# Designing a nanobody against an NADH dehydrogenase subunit

The target is the respiratory-chain NADH dehydrogenase 24 kDa subunit from Anaerococcus, or possibly one domain of it. The binder is a 112-residue nanobody.

Target sequence: MKIQVCAGARCTMLGSDIIYNRLSDFVEEFNNRIYKGDLDVQEIELEIEMVTCNDVCKKNKKNSPVVIVDGKIFTNAKTQVIMEYILDKAFEENFK

Starting design: EVQLVESGGGLVQAGGSLRLSCVASGITGPLEYMAWYRQPPGNERDWVATIIRNLPFYADSVKGRFTVSRDNAKNTLYLQMNSLEPEDTATYYCWDKGRKIWGQGTLVTVSS

Predicted structure:
């Protein structure tokens, strides 16, 4: 699962650096617990990166900050919303 | 029929602690995929914490202050809330993500 945080000037001004840092801590915790945990889950690894500004934040300033998770676009992103979504998607098939 | 019933809410001063319980009845298996949500007055429901078997995950706003746990022998999910702040004032709901069942909620009020 790939998490992409917008590095554009508007997104950074609105806290995308802070969002990136907090999601990075979550990604590290998640990956570490899955590798060491007793969970019998699908092979799941989270990847996070900063990406160049995309059309979403350029077209509407209210969209910033932007986060993308496996192609799903989150505008006015909040770390809690992103974390919840990641957990839902990561474990969706294991707990139907 | 599966039902979730929360309890343990109340009025507490800032800096205080509460322990919420969510008791499940009518289940045919363990509580493997459970979460706590909260709805502040006049706002939408927010994610608080998730527990997947023995792995807890927390929203940033509660990490280090709240602890989610579960006792499968009692079919009960817990939320230990420490260092409470007025911003924690909300109705707290338990959610069984696997069975897609919500509890009725318990009100927590944190006074300044």
């Amino acid at each position: 699962m790939k998490i992409q945080v917008c590095a554009g000037a508007r997104c950074t001004m609105l806290g995308s650096d802070i969002i990136y840092n907090r999601l990075s801590d979550f990604v590290e915790e998640f990956n570490n617990r899955i590798y060491k945990g007793d969970l019998d889950v699908q092979e799941i690894e989270l990847e996070i990166e900063m990406v160049t500004c995309n059309d979403v934040c350029k077209k509407n300033k209210k969209n910033s900050p932007v986060v993308i998770v496996d192609g799903k676009i989150f505008t006015n992103a909040k770390t809690q919303v992103i974390m919840e979504y990641i957990l839902d998607k990561a474990f969706e098939e294991n707990f139907k | 029929e599966v039902q979730l019933v929360e309890s343990g809410g109340g009025l507490v001063q800032a800096g205080g602690s509460l322990r919420l319980s969510c008791v499940a009845s009518g289940i045919t298996g363990p509580l493997e995929y459970m979460a706590w949500y909260r709805q502040p007055p006049g706002n939408e429901r927010d994610w608080v914490a998730t527990i997947i078997r023995n792995l807890p995950f927390y929203a940033d706003s509660v990490k280090g202050r709240f602890t989610v746990s579960r006792d499968n022998a009692k079919n009960t999910l817990y939320l230990q809330m420490n260092s409470l702040e007025p911003e924690d004032t909300a109705t707290y709901y338990c959610w069984d993500k696997g069975r897609k069942i919500w509890g009725q909620g318990t009100l927590v009020t944190v006074s300044s």

The site is mostly helical, with hydrophobic target residues such as Phe26, Phe30, Leu87 and Phe91 among charged ones such as Arg33 and Asp88. Target loops contribute Leu39 and Phe95.

All structures and binding effects here are computed, not measured. Numbering is sequential along each chain. Mutations are always in the binder and are made on the running best, initially the starting design.

## Trial 1: Phe57Leu/Lys97Glu

Problem: Phe57, in CDR2, packs against target Phe26, Phe30 and Leu87. Lys97, in CDR3, forms a salt bridge with target Asp88. What follows from changing both?

Solution: A large predicted loss. The variant cannot be placed reliably on the target. Leucine may underfill the hydrophobic patch, and glutamate may repel Asp88.

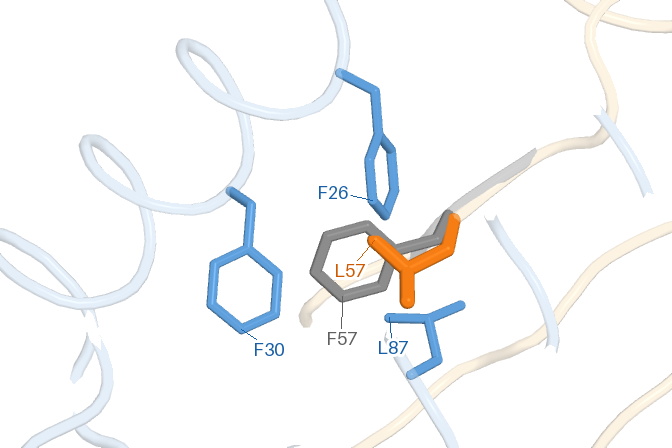
Phe57Leu overlaid on the earlier pose near target Phe26, Phe30 and Leu87, with the old side chain gray, the new orange and the target blue. Dashes in these pictures mark polar contacts in a single prediction; some don't hold up in repeat predictions, and the text doesn't count them.

## Trial 2: Ile52Val/Phe57Trp

Problem: Ile52, in CDR2, touches target Leu39, Phe91 and Phe95. How does shortening it while enlarging Phe57 affect the interface?

Solution: The modelled interface improves, and this becomes the running best. Val52 keeps the same partners, while Trp57 adds target Arg33 and Phe91. The broader ring plausibly covers more hydrophobic surface, though either mutation could contribute.

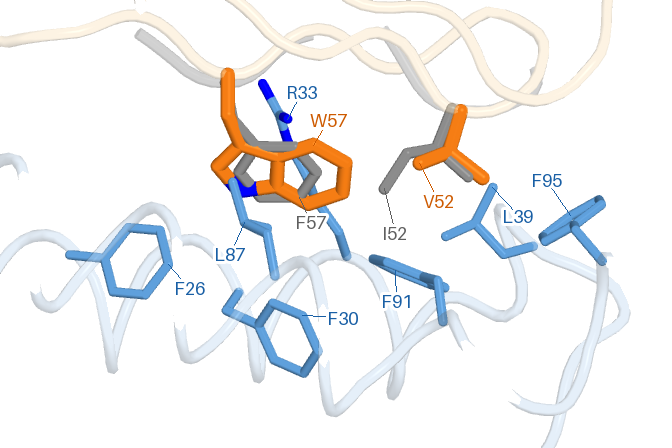
Ile52Val/Phe57Trp with target Phe26, Phe30, Arg33, Leu39, Leu87, Phe91 and Phe95.

## Trial 3: Trp57Phe/Tyr58Lys

Problem: Trp57 spans the target's hydrophobic patch, while neighbouring Tyr58 only grazes target Met83. What do phenylalanine and lysine do here?

Solution: Predicted binding is weaker. Phe57 no longer reaches target Arg33 or Phe91, and Lys58 remains peripheral. Reduced packing is a likely cause.

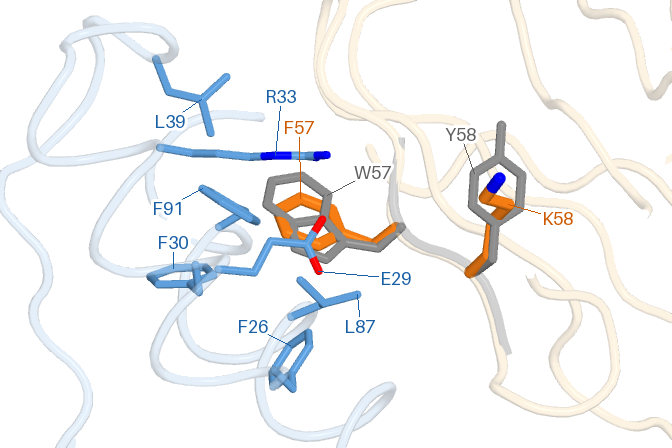
Trp57Phe/Tyr58Lys with target Phe26, Phe30, Arg33, Leu87 and Phe91.

## Trial 4: Tyr33Phe/Asn54Arg/Pro56Asp

Problem: Tyr33, in CDR1, rests against target Phe91 and Phe95. In CDR2, Asn54 has no lasting partner and Pro56 makes a backbone hydrogen bond with target Arg33. How does this trio fare?

Solution: Predicted affinity rises, and all three mutations carry forward. Asp56 keeps the hydrogen bond and adds a salt bridge to Arg33, a plausible source of the gain. Phe33 also touches target Asp88, while Arg54 finds no steady partner. Framework Asp60 gains hydrogen bonds to target Gln80.

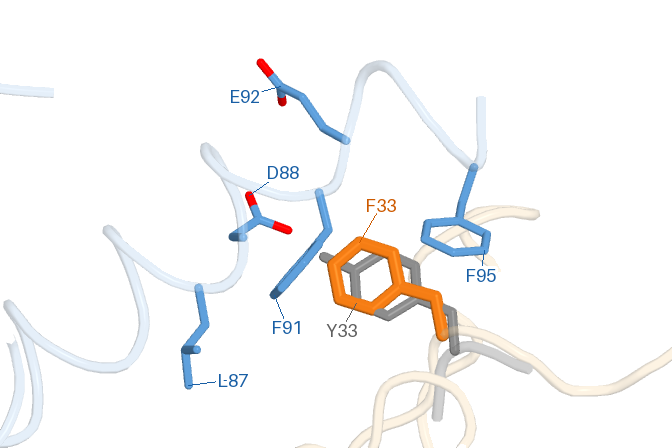
Tyr33Phe with target Leu87, Asp88, Phe91, Glu92 and Phe95.

## Trial 5: Val52Pro/Leu55Tyr/Gly98Asp

Problem: Val52 contacts target Leu39, Phe91 and Phe95, and Leu55, also in CDR2, contacts target Arg33, Asp38 and Leu39. Gly98, in CDR3, brushes target Phe95 and Lys96. What happens when all three change?

Solution: The variant comes out far behind in the prediction, with no dependable pose. Proline may distort CDR2, or tyrosine may crowd its neighbours.

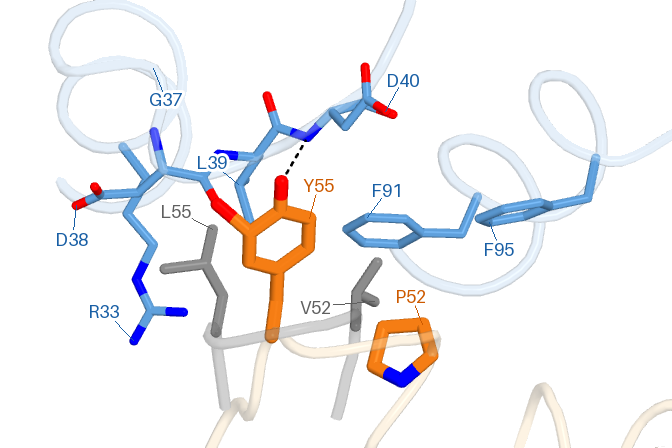
Val52Pro/Leu55Tyr with target Arg33, Asp38, Leu39, Phe91 and Phe95.

## Trial 6: Phe33Leu/Arg53Asp

Problem: Phe33 lies against target Asp88, Phe91 and Phe95, and Arg53, in CDR2, against target Leu39 and Phe95. What is the effect of smaller side chains and a reversed charge?

Solution: Predicted affinity falls. Leu33 loses Asp88, and Asp53 loses Phe95. Aspartate is probably too short to cover that ring, and may be unwelcome near target Asp38 and Asp40.

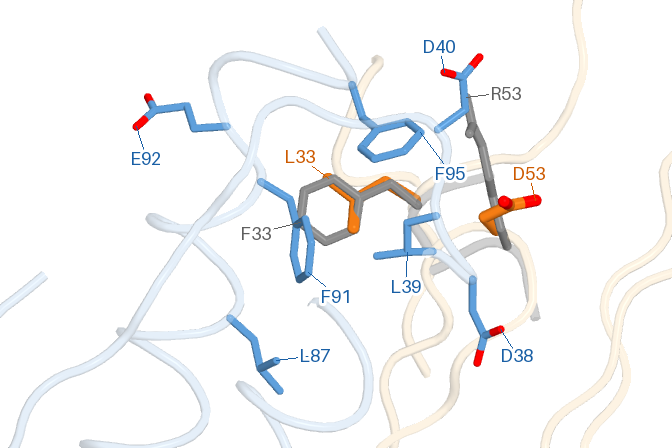
Phe33Leu/Arg53Asp with target Asp38, Leu39, Asp40, Phe91 and Phe95.

## Trial 7: Val52Ile/Tyr58His

Problem: Val52 meets target Leu39, Phe91 and Phe95, while Tyr58 skims target Gln80 and Met83. How do isoleucine and histidine compare?

Solution: The modelled interface deteriorates. Ile52 misses Leu39, His58 only grazes Met83, and binder Asp56 loses its salt bridge. The extra bulk at 52 may nudge the loop.

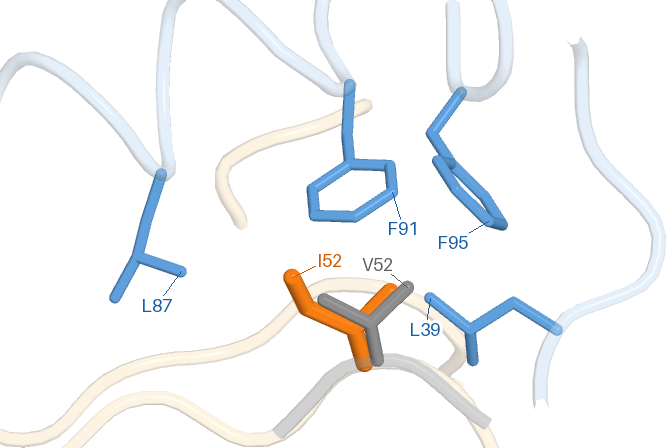
Val52Ile with target Leu39, Leu87, Phe91 and Phe95.

## Trial 8: Glu32Lys/Arg54Asn/Gly98Pro

Problem: Glu32, in CDR1, leans on target Phe95, Gly98 brushes it, and Arg54 has no steady partner. What do these replacements bring?

Solution: A predicted loss. Lys32 and Pro98 both touch Phe95, and Asn54 stays unpaired, so local contacts explain little. Elsewhere, binder Arg53 leaves target Leu39, and binder Asp60 loses its hydrogen bonds to target Gln80.

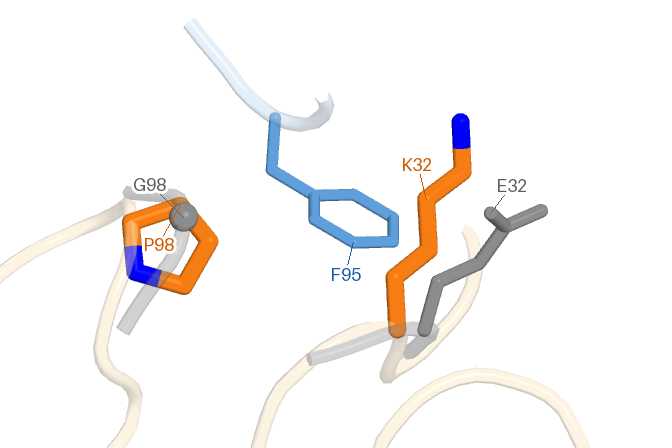
Glu32Lys/Gly98Pro beside target Phe95.

## Trial 9: Trp57Phe/Gly98Ile

Problem: Trp57 now covers target Phe26, Phe30, Leu87 and Phe91, while Gly98 hardly meets the target. What if the first shrinks and the second grows?

Solution: Predicted binding weakens. Ile98 reaches target Phe95, but Phe57 gives up Phe26 and Phe91. The added contact at the edge apparently cannot offset thinner central packing.

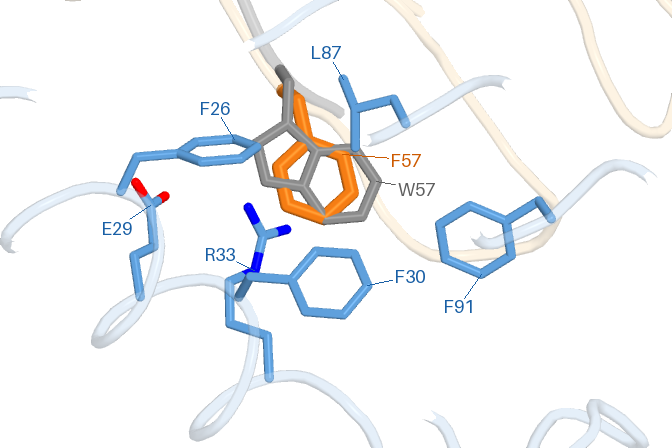
Trp57Phe with target Phe26, Phe30, Leu87 and Phe91.

## Trial 10: Val52Ile/Asp56Pro

Problem: Val52 sits against target Leu39, Phe91 and Phe95, and Asp56 pairs with target Arg33. What does restoring both starting residues do?

Solution: The variant comes out behind in the prediction. Ile52 keeps those partners. Pro56 retains the backbone hydrogen bond but cannot form the salt bridge, and binder Trp57 slips off target Phe91. Either loss could matter.

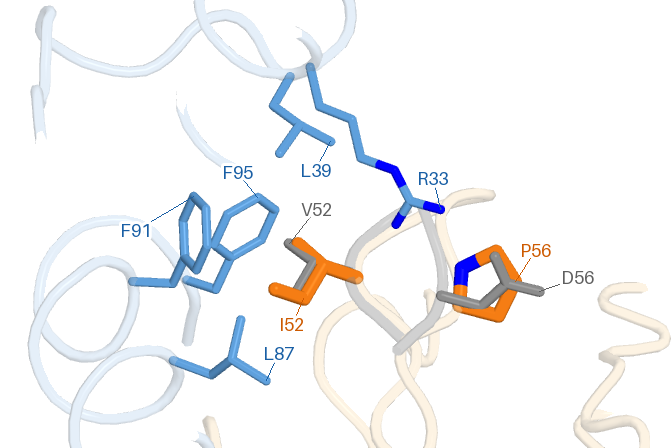
Val52Ile/Asp56Pro with target Arg33, Leu39, Phe91 and Phe95.

## Trial 11: Glu32Leu/Phe33Thr/Leu55Ile

Problem: Glu32 touches target Phe95, Phe33 touches target Asp88, Phe91 and Phe95, and Leu55 touches target Arg33, Asp38 and Leu39. How does the interface respond?

Solution: Predicted affinity falls sharply. Leu32 keeps its contact, but Thr33 only grazes Phe91 and Ile55 loses Asp38. Binder Val52 and Arg53 also leave Phe95, suggesting that the ring at 33 supports a whole cluster.

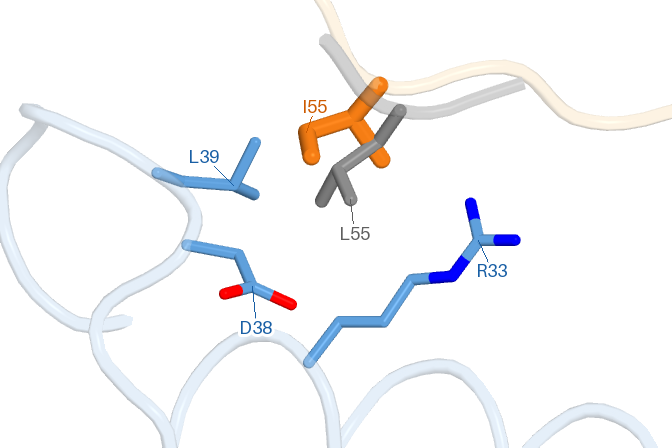
Leu55Ile with target Arg33, Asp38 and Leu39.

## Trial 12: Phe33Trp/Trp57Phe

Problem: Phe33 and Trp57 both pack against target Phe91. What happens when they swap ring types?

Solution: Predicted binding is weaker. Trp33 adds target Glu92 and Phe57 keeps the same partners, but binder Asp60 detaches from target Gln80. The cause is unclear, although a smaller ring can bury less of the same neighbours.

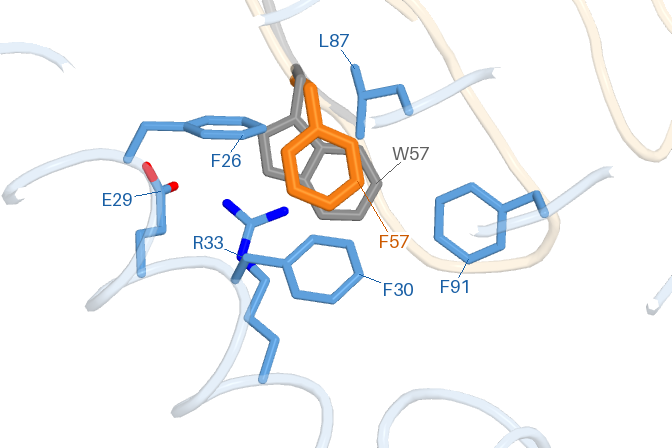
Trp57Phe with target Phe26, Phe30, Leu87 and Phe91.

## Trial 13: Arg53Thr/Ala59Asp

Problem: Arg53 lies along target Leu39 and Phe95, and Ala59, in CDR2, lightly touches target Gln80. What do short polar replacements do?

Solution: The modelled interface deteriorates badly, and the binder shifts. Thr53 hydrogen-bonds to target Glu29, Asp59 has no steady partner, and binder Asp60 loses its salt bridge to target Arg22. The long side chain at 53 may help hold the pose.

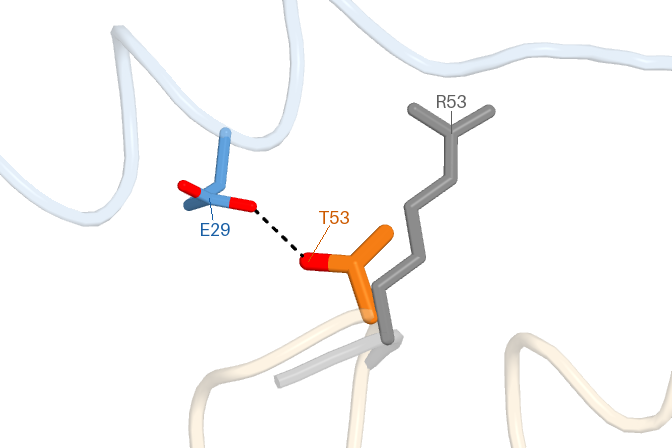
Arg53Thr near target Glu29, with the old binder overlaid on the new pose.

## Trial 14: Glu32Tyr/Trp57Arg/Tyr58Phe

Problem: Glu32 touches target Phe95, Trp57 covers the hydrophobic patch, and Tyr58 skims target Gln80 and Met83. How does this combination fare?

Solution: A large predicted loss, with no trustworthy placement. The likeliest cause is arginine's charge among target Phe26, Phe30 and Leu87.

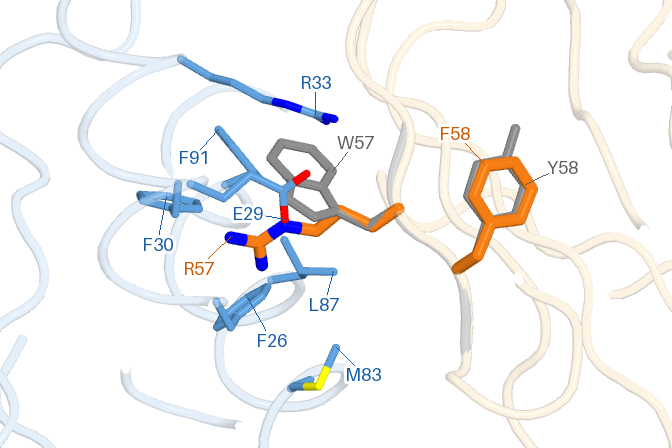
Trp57Arg/Tyr58Phe overlaid on the earlier pose near target Phe26, Phe30, Met83, Leu87 and Phe91.

## Trial 15: Arg53Lys/Lys97Gly

Problem: Arg53 contacts target Leu39 and Phe95, and Lys97 forms salt bridges with target Glu84 and Asp88. What do lysine and glycine change?

Solution: The variant comes out ahead in the prediction and becomes the running best. Lys53 keeps both contacts. Gly97 has none, but binder Lys100 now bridges to target Asp88 and Glu92, perhaps because CDR3 can rearrange. Binder Lys63 also no longer sits near the like charge of target Arg22.

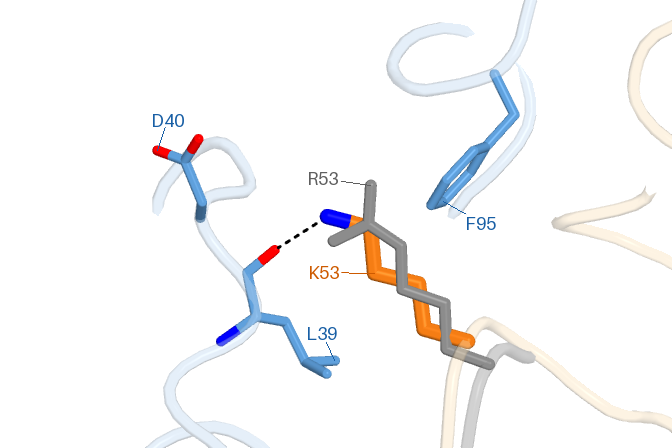
Arg53Lys with target Leu39, Asp40 and Phe95.

## Trial 16: Leu55Val/Gly98Arg/Lys100Arg

Problem: Leu55 packs against target Arg33 and Leu39, Gly98 brushes target Phe95 and Lys96, and Lys100 pairs with target Asp88 and Glu92. What results from replacing them?

Solution: Predicted binding is far weaker, and no credible pose emerges. Valine may fit poorly, or the arginines may disturb CDR3.

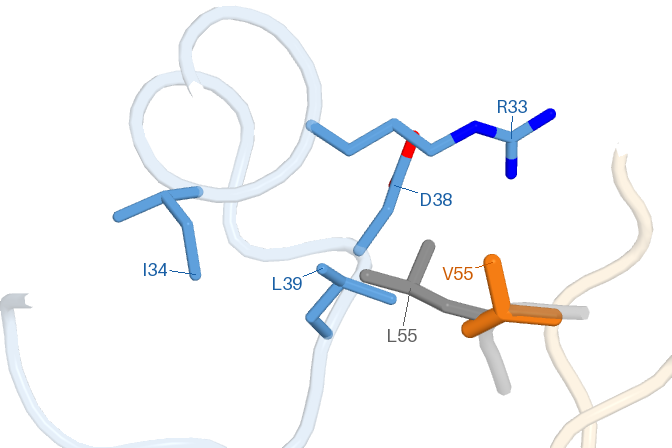
Leu55Val with target Arg33, Ile34, Asp38 and Leu39.

## The resulting design

The overall best comes from trial 15 and carries Tyr33Phe/Ile52Val/Arg53Lys/Asn54Arg/Pro56Asp/Phe57Trp/Lys97Gly. It shows a large predicted gain over the start, with a confidently modelled interface.

Final design: EVQLVESGGGLVQAGGSLRLSCVASGITGPLEFMAWYRQPPGNERDWVATIVKRLDWYADSVKGRFTVSRDNAKNTLYLQMNSLEPEDTATYYCWDGGRKIWGQGTLVTVSS

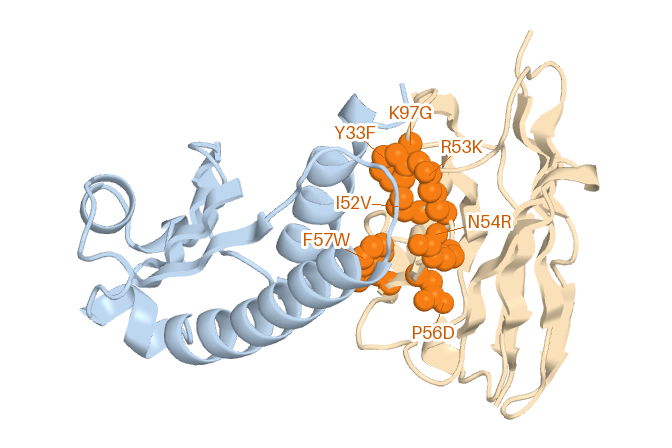
The final complex, with the target pale blue, the binder pale orange and side chains that differ from the start as orange spheres.

## What this target wants from a binder

The predictions favor a hydrophobic centre. Tryptophan at binder position 57 covers target Phe26, Phe30, Leu87 and Phe91, while phenylalanine at 33 and valine at 52 meet target Phe91 and Phe95. A long, positive side chain at 53 and leucine at 55 cover target Leu39.

Around this centre they favor complementary charges: binder Asp56 with target Arg33, binder Asp60 with target Arg22, and binder Lys100 with target Asp88 and Glu92, alongside glycine at 97. Framework Tyr37 and Trp47, never varied, both contact target Glu84.

The predictions discourage smaller or charged residues at binder position 57, non-aromatic ones at 33, short polar ones at 53, and replacing Leu55 or Gly98. Every trial combines mutations, so each preference remains an inference.